# Design review: a minibinder for acetone carboxylase subunit gamma

The target is the gamma subunit of bacterial acetone carboxylase. Its site consists of exposed strand residues and neighboring loops, mixing aromatic and charged side chains.

Target sequence: MNIPGEDRTQCDVCSSLSESEYGYSKYGWPDHDVDLPDAAGSLVMVKDLKPLSERKLQLWRCPGCGAWFLYTTDYEYLTNGTEDEQFLTRLSEEEAAEYLNRPEAP

Starting binder, 77 residues: GIFRFPDGYEYEFTEAEVDFIDYAAYFAVKNGMTEDEVRDYVRSVIKDSEIAAIFFIAVMPVVEKMRRRLYYAALKQ

This is the structural model for those sequences.
């Protein structure tokens, strides 16, 4: 039986995710997009720490092994769109507990 | 944050101004505001017409981003 958050190399859902993953997109330049690995799409949002913002700060969890991840986004303004970054960071149980204890922002 | 225009002009927003832009976009989406209503809202808060235009242009991409996200979230249900 796997201990949640401690056996990333054996999880059939999230083992392909590194300690940190990066995504990038820019309006008007789709050939330069860098997606997060497909496995990121299998993670489940547990807590939305900034629900009113398009600059996201969210706590995600792997449904296979219980590993915790932090999903954050940022962007800069362009005339007809944005230039966006995505960050996905694997968390320790202690780090995840800190986010779980935060109140959600309005 | 910085708004970059195609002609190379950049306008630098303070943190408070970025917060206003993000909130204004949220408010616009929550209330189903048209582009004209968003423009009028921004002009009601920012009296300098050139500055209000810059803020309006920054708000609308965020409105579109939020609307697109909500649209695709609804399709998954």
């Amino acid at each position: 039986m796997n201990i949640p958050g401690e056996d990333r190399t054996q999880c059939d859902v999230c083992s392909s995710l590194s300690e940190s993953e990066y995504g990038y997109s820019k309006y008007g330049w789709p050939d330069h997009d860098v997606d997060l690995p497909d496995a990121a799409g299998s993670l489940v949002m547990v807590k939305d720490l900034k629900p009113l913002s398009e600059r996201k700060l969210q706590l995600w969890r792997c449904p296979g092994c219980g590993a915790w991840f932090l999903y954050t986004t940022d962007y800069e303004y362009l005339t007809n769109g944005t230039e966006d970054e995505q960050f996905l960071t694997r968390l320790s149980e202690e780090e995840a507990a800190e986010y779980l204890n935060r109140p959600e922002a309005p | 944050g910085i708004f970059r225009f195609p002609d190379g002009y950049e306008y630098e927003f303070t943190e408070a101004e970025v917060d206003f832009i993000d909130y204004a976009a949220y408010f616009a989406v929550k209330n189903g505001m048209t582009e004209d209503e968003v423009r009028d809202y921004v002009r009601s808060v920012i009296k300098d017409s050139e500055i209000a235009a810059i803020f309006f242009i920054a708000v609308m991409p965020v409105v579109e981003k939020m609307r697109r996200r909500l649209y695709y979230a609804a399709l998954k249900q």

At the outset, the binder's first strand pairs with the backbone of target Tyr77, while its first and third helices meet target Glu54, Arg55, Tyr75 and Tyr77. All structures and binding outcomes here are model predictions, and experiments might disagree.

Each trial modifies the reference, meaning the best design so far. Residues belong to the binder unless identified as the target's.

## Trial 1: p.Phe3Asn and p.Arg69Leu

Bottom line on p.Phe3Asn with p.Arg69Leu: poorer predicted binding. In the reference, Phe3 rests against target Tyr77, Leu78 and Thr79, and Arg69 forms a salt bridge with target Glu54. The variant cannot be placed reliably; losing either the ring or the charge could be responsible.

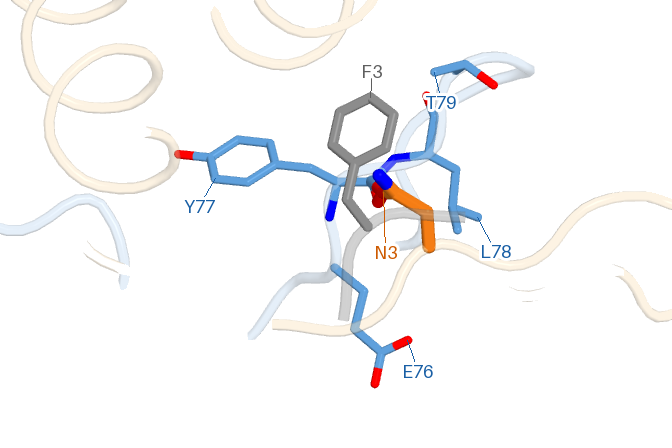
The p.Phe3Asn replacement near target Tyr77, Leu78 and Thr79, with the old side chain gray, the new one orange and target residues blue. Each close-up shows one of several predicted models, with close polar atoms joined by dashes; only those that persist from model to model count as bonds in the text.

## Trial 2: p.Ile2Arg and p.Val18Arg

With p.Ile2Arg and p.Val18Arg, binding rises, per the model. Position 2 keeps its backbone hydrogen bond to target Glu76. Where Val18 only grazes the site, the longer Arg18 forms a salt bridge with target Asp74 and hydrogen bonds to target Tyr77 and the target Tyr75 backbone.

Arg18 lies against the like-charged target Arg55, but new salt bridges from Glu15 and Asp19 to that residue may offset the repulsion. The contacts point toward Arg18, though neither replacement is tested alone. Both enter the reference.

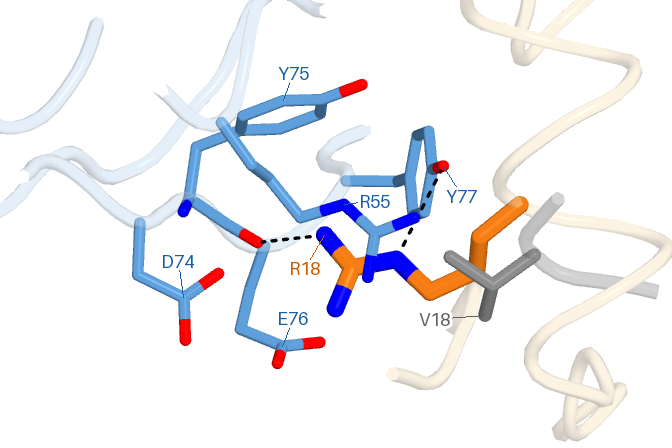
The p.Val18Arg replacement among target Arg55, Asp74, Tyr75 and Tyr77.

## Trial 3: p.Ile21Phe and p.Met66His

If we introduce p.Ile21Phe and p.Met66His, we see much looser modelled binding. Ile21 normally touches target Tyr77, and Met66 lies against target Glu54. No dependable complex emerges, perhaps because rigid rings fit poorly where aliphatic chains sit. Neither is kept.

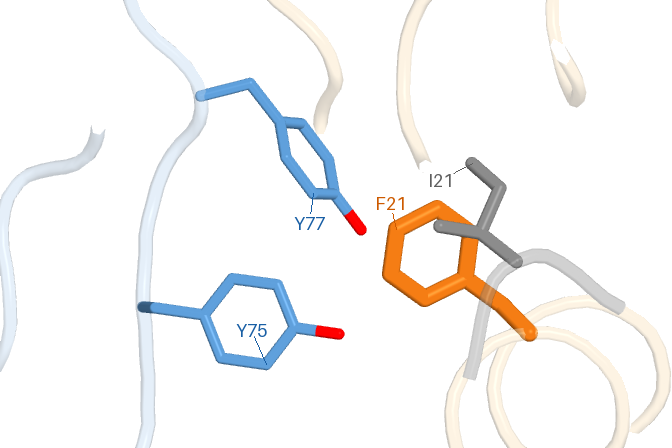
The p.Ile21Phe replacement beside target Tyr75 and Tyr77.

## Trial 4: p.Asp22Tyr and p.Tyr23Phe

Following p.Asp22Tyr and p.Tyr23Phe, the design is predicted to bind far less tightly. Asp22 hydrogen bonds to target Ser53 and Tyr75 and pairs with target Arg55, whereas Tyr23 makes no lasting contact. The variant's placement is uncertain, but a bulky neutral ring plausibly disrupts the carboxylate's network. The reference stands.

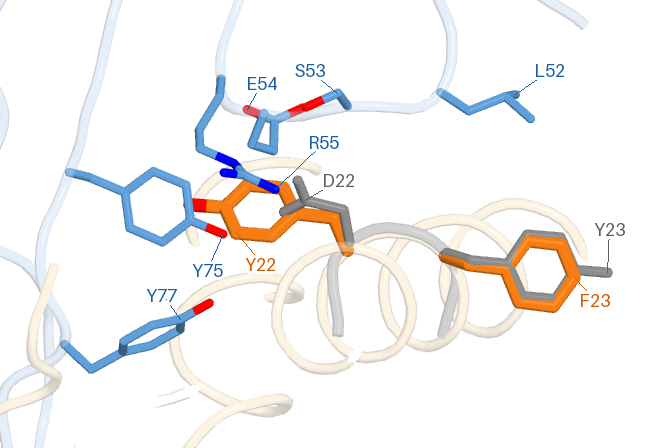
The p.Asp22Tyr and p.Tyr23Phe replacements, overlaid on the earlier pose near target Ser53, Arg55 and Tyr75.

## Trial 5: p.Phe5Gly and p.Asp22Glu

The p.Phe5Gly, p.Asp22Glu variant is expected to bind far more strongly. Glu22 keeps the hydrogen bonds to target Ser53 and Tyr75, and trades the target Arg55 salt bridge for packing against target Glu54 and a hydrogen bond to its backbone.

Position 5 hardly meets the target before or after, yet Arg2 and Arg4 now pair with the target Tyr77 backbone, and Arg4 bridges to target Glu83. Phe3 and Tyr26 lose some packing. Glutamate's extra reach, a resettled strand or both may explain the gain. The pair is carried forward.

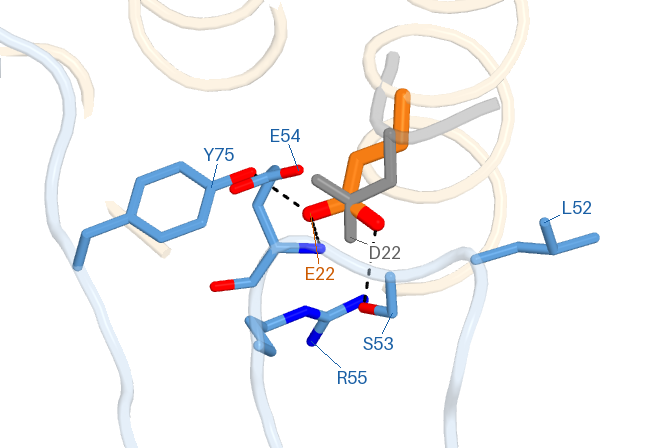
The p.Asp22Glu replacement beside target Ser53, Glu54, Arg55 and Tyr75.

## Trial 6: p.Phe13Met, p.Arg18Ile and p.Asp19Ala

Bottom line on p.Phe13Met, p.Arg18Ile and p.Asp19Ala: much poorer computed binding. Phe13 sits against target Tyr77, while Arg18 and Asp19 pair with target Asp74 and Arg55, respectively. Isoleucine and alanine cannot form those salt bridges, a likely cost, although there is no trustworthy structure to confirm it. All are discarded.

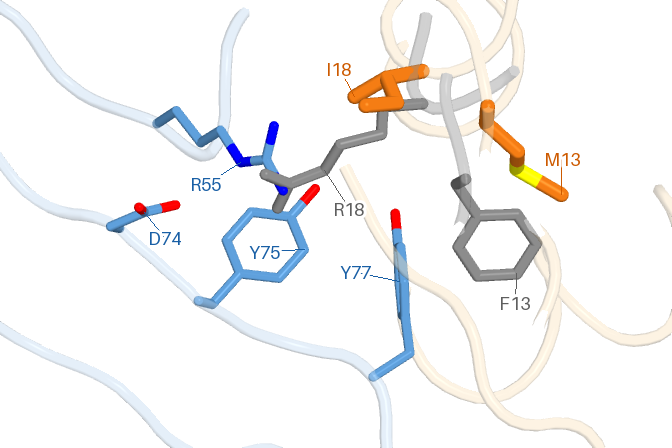
The p.Arg18Ile and p.Phe13Met replacements near target Arg55, Asp74 and Tyr77.

## Trial 7: p.Ala58Phe and p.Pro61Ile

With p.Ala58Phe and p.Pro61Ile, binding drops, per the model. Position 58 still meets target Tyr77, and Ile61 reaches that ring while retaining contact with target Gly81. Glu22 regains a salt bridge to target Arg55, but Arg2 and Arg4 lose their backbone bonds to the target. These mixed changes leave the cause unclear, and the reference stays.

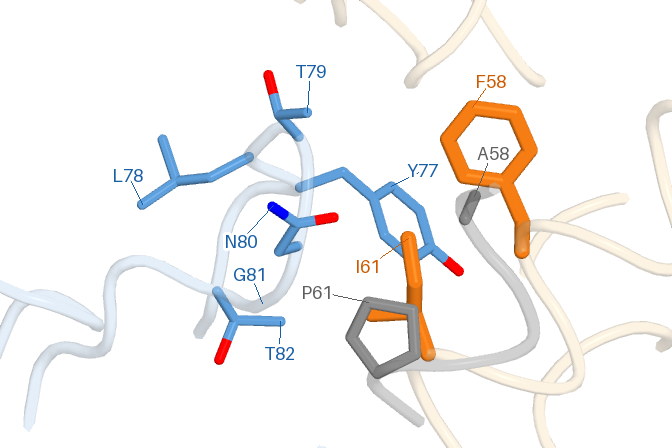
The p.Pro61Ile and p.Ala58Phe replacements near target Tyr77 and Gly81.

## Trial 8: p.Phe3Lys and p.Arg69Leu

If we introduce p.Phe3Lys and p.Arg69Leu, the prediction is far looser binding. Lysine puts a charge where Phe3 covers target Tyr77, and leucine cannot pair with target Glu54 as Arg69 does. No reliable arrangement results, and the pair is dropped. As in trial 1, the effects of these positions cannot be separated.

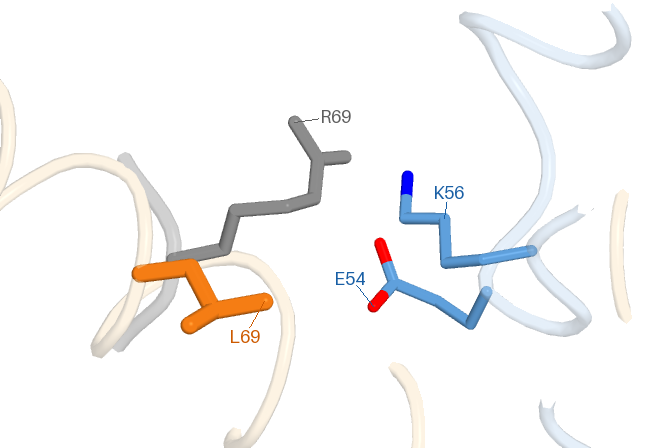
The p.Arg69Leu replacement, overlaid on the earlier pose near target Glu54 and Lys56.

## Trial 9: p.Arg2Lys and p.Phe13Met

Following p.Arg2Lys and p.Phe13Met, the design is predicted to bind about as tightly as the reference. Lys2 preserves the backbone bonds to target Glu76 and Tyr77, and Met13 takes over the packing against target Tyr77. This tolerance suggests that the loss in trial 6 comes mainly from position 18, position 19 or both. The reference is unchanged.

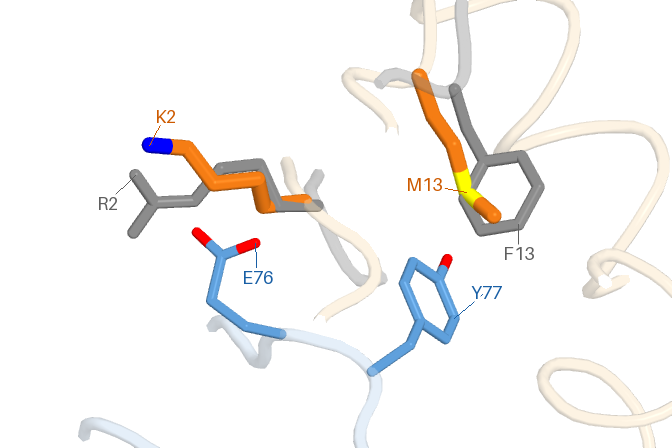
The p.Arg2Lys and p.Phe13Met replacements beside target Glu76 and Tyr77.

## Trial 10: p.Arg4Met and p.Glu22Asn

The p.Arg4Met, p.Glu22Asn variant is expected to bind far less strongly. Methionine lacks the charge that links Arg4 to target Glu83. Asparagine, shorter than glutamate and neutral, may miss the hydrogen bonds to target Ser53, Glu54 and Tyr75. The bound geometry is unresolved, and neither replacement is retained.

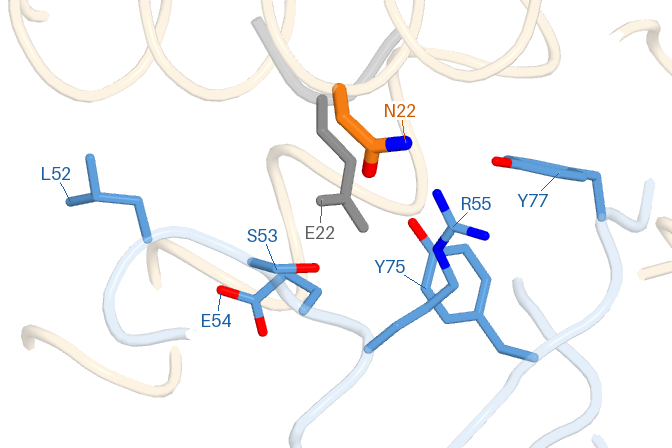
The p.Glu22Asn replacement, overlaid on the earlier pose near target Ser53, Glu54 and Tyr75.

## Trial 11: p.Arg4Tyr, p.Glu22Ile and p.Met66Leu

Bottom line on p.Arg4Tyr, p.Glu22Ile and p.Met66Leu: much poorer predicted binding. Position 4 again loses its charge, isoleucine cannot reproduce the side-chain hydrogen bonds of Glu22, and leucine puts a branched chain beside target Glu54. The polar losses are plausible causes, but the model finds no convincing complex. The reference holds.

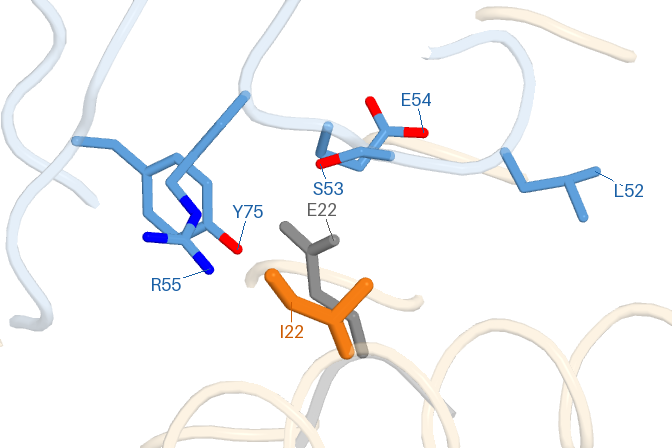
The p.Glu22Ile replacement, overlaid on the earlier pose near target Ser53, Glu54 and Tyr75.

## Trial 12: p.Gly1Asn and p.Val62Met

With p.Gly1Asn and p.Val62Met, binding drops, per the model. Position 1 remains peripheral. The longer Met62 keeps valine's contacts with target Tyr75 and Tyr77 and adds target Glu54. Arg68 reaches target Tyr27, but the first strand loses its pairing with target Tyr77 and its salt bridge to target Glu83. The contacts offer no clear explanation, and the pair is set aside.

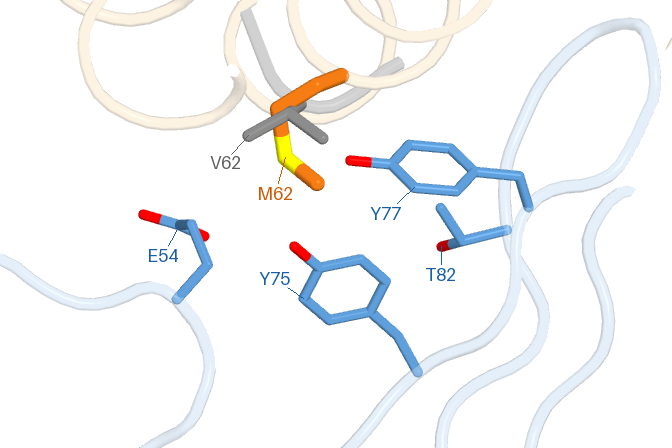
The p.Val62Met replacement among target Glu54, Tyr75 and Tyr77.

## Trial 13: p.Phe13Ile and p.Ile57Glu

If we introduce p.Phe13Ile and p.Ile57Glu, we see much looser computed binding. Ile13 still touches target Tyr77, but Glu57 gives up isoleucine's contact with target Thr79, and the strand pairing again disappears. Reduced hydrophobic cover or an extra acid near an acidic site could contribute. Neither replacement is adopted.

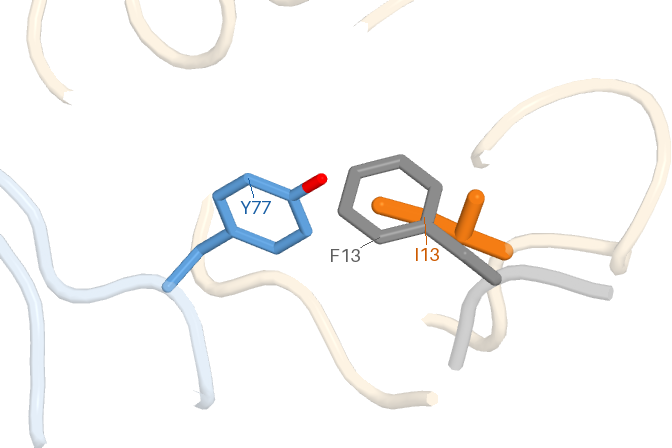
The p.Phe13Ile replacement beside target Tyr77.

## Trial 14: p.Gly5Gln and p.Glu22Arg

Following p.Gly5Gln and p.Glu22Arg, the design is predicted to bind far less tightly. Gly5 only brushes target Thr79, while Glu22 hydrogen bonds to target Ser53, Glu54 and Tyr75. Arginine swaps an acceptor for a donor and may repel target Arg55, though the variant has no settled position to inspect. The reference remains.

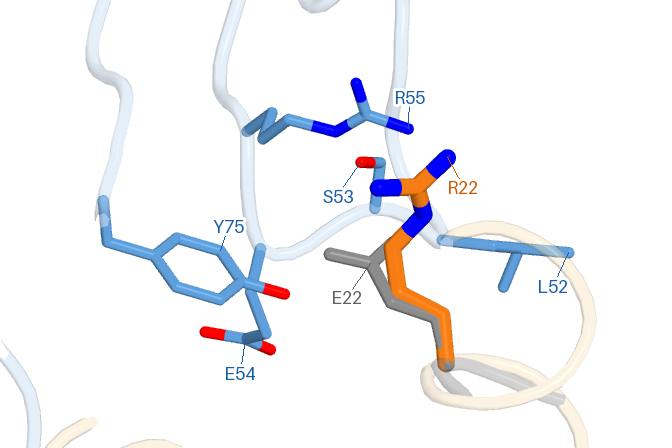
The p.Glu22Arg replacement, overlaid on the earlier pose near target Ser53, Glu54, Arg55 and Tyr75.

## Trial 15: p.Ala58Phe, p.Pro61Ile and p.Val62Met

The p.Ala58Phe, p.Pro61Ile, p.Val62Met variant is expected to bind more strongly. All the enlarged side chains meet target Tyr77, Ile61 newly so, and Met62 adds target Glu54. Arg18 and Glu22 settle against target Tyr75, and Glu22 bridges to target Arg55.

These replacements appear in the weaker variants of trials 7 and 12, and the same strand pairing is lost here. Together they may form a continuous hydrophobic surface that repays that loss, although p.Gly1Asn clouds the comparison with trial 12. All three join the reference.

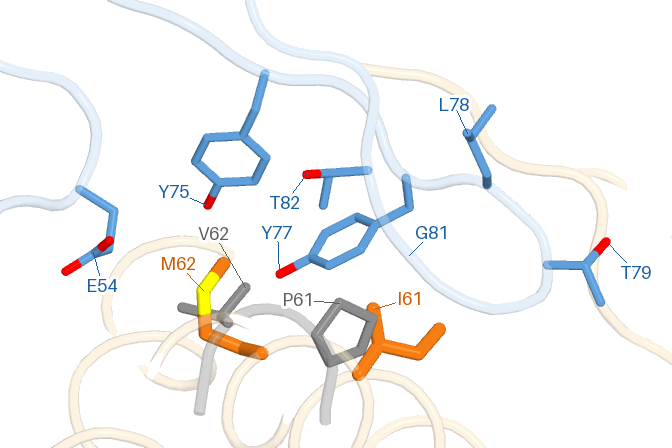
The p.Pro61Ile and p.Val62Met replacements near target Glu54, Tyr75, Tyr77 and Gly81.

## Trial 16: p.Phe3Ala, p.Phe13Leu and p.Asp19Trp

Bottom line on p.Phe3Ala, p.Phe13Leu and p.Asp19Trp: poorer modelled binding. The smaller Ala3 and Leu13 still reach target Tyr77, and Arg4 regains its backbone pairing. However, Trp19 finds no stable partner, positions 15 and 19 lose their salt bridges to target Arg55, and Arg18 leaves target Tyr75. A weakened polar network or thinner packing may be responsible. None is kept.

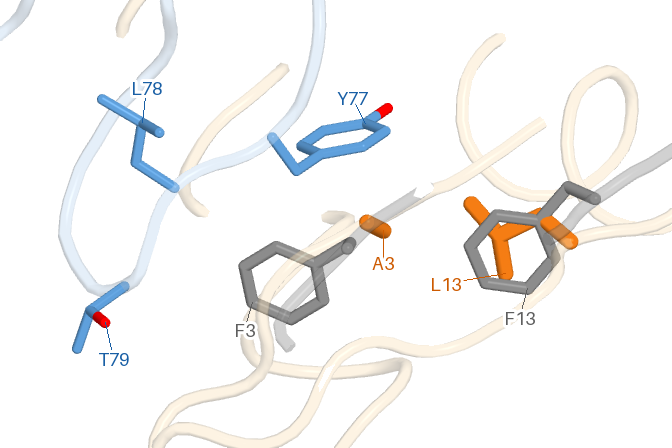
The p.Phe3Ala and p.Phe13Leu replacements near target Tyr77, Leu78 and Thr79.

## Trial 17: p.Ile61Tyr, p.Lys65Asn and p.Arg69Thr

With p.Ile61Tyr, p.Lys65Asn and p.Arg69Thr, binding drops sharply, per the model. Short neutral residues cannot maintain the salt bridges from Lys65 to target Asp84 and from Arg69 to target Glu54. Tyrosine may also crowd the space Ile61 fills beside target Tyr77 and Gly81. No credible placement distinguishes these explanations, and the variant is dropped.

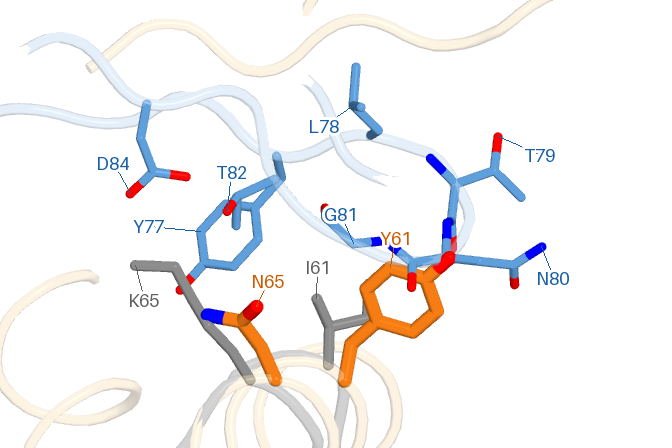
The p.Ile61Tyr and p.Lys65Asn replacements, overlaid on the earlier pose near target Tyr77, Gly81, Thr82 and Asp84.

## The resulting design

The best design comes from trial 15 and is predicted to bind far better than the start, with a confidently modelled interface. It carries p.Ile2Arg, p.Phe5Gly, p.Val18Arg, p.Asp22Glu, p.Ala58Phe, p.Pro61Ile and p.Val62Met.

Final sequence: GRFRGPDGYEYEFTEAERDFIEYAAYFAVKNGMTEDEVRDYVRSVIKDSEIAAIFFIFVMIMVEKMRRRLYYAALKQ

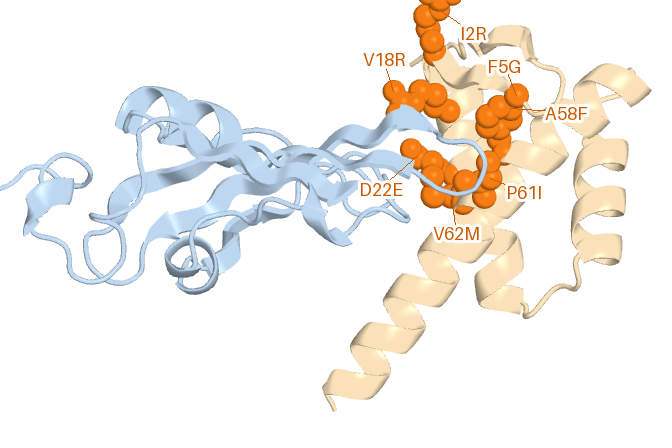
The whole final complex, with the target pale blue, the binder pale orange and side chains that differ from the start as orange spheres.

## What this target wants from a binder

The predictions favor hydrophobic cover around target Tyr77, supplied by Phe3, Phe13 and the combination of Phe58, Ile61 and Met62. Methionine appears tolerated at position 13, and backbone pairing by the first strand seems dispensable once that combination is present.

They also favor matched polar partners. Arg18 engages target Asp74 and Tyr75, while the acids at 15 and 19 engage target Arg55. Glu22 links target Glu54, Arg55 and Tyr75, and the basic Lys65 and Arg69 face target Asp84 and Glu54, respectively.

The changes to avoid are neutral or basic residues at 22, loss of charge at 18, 19, 65 or 69, small or polar residues at 3, rings at 21 and 66, and an acid at 57. Each appears only in variants with weaker predicted binding, but always alongside other replacements, so these individual preferences remain inferences.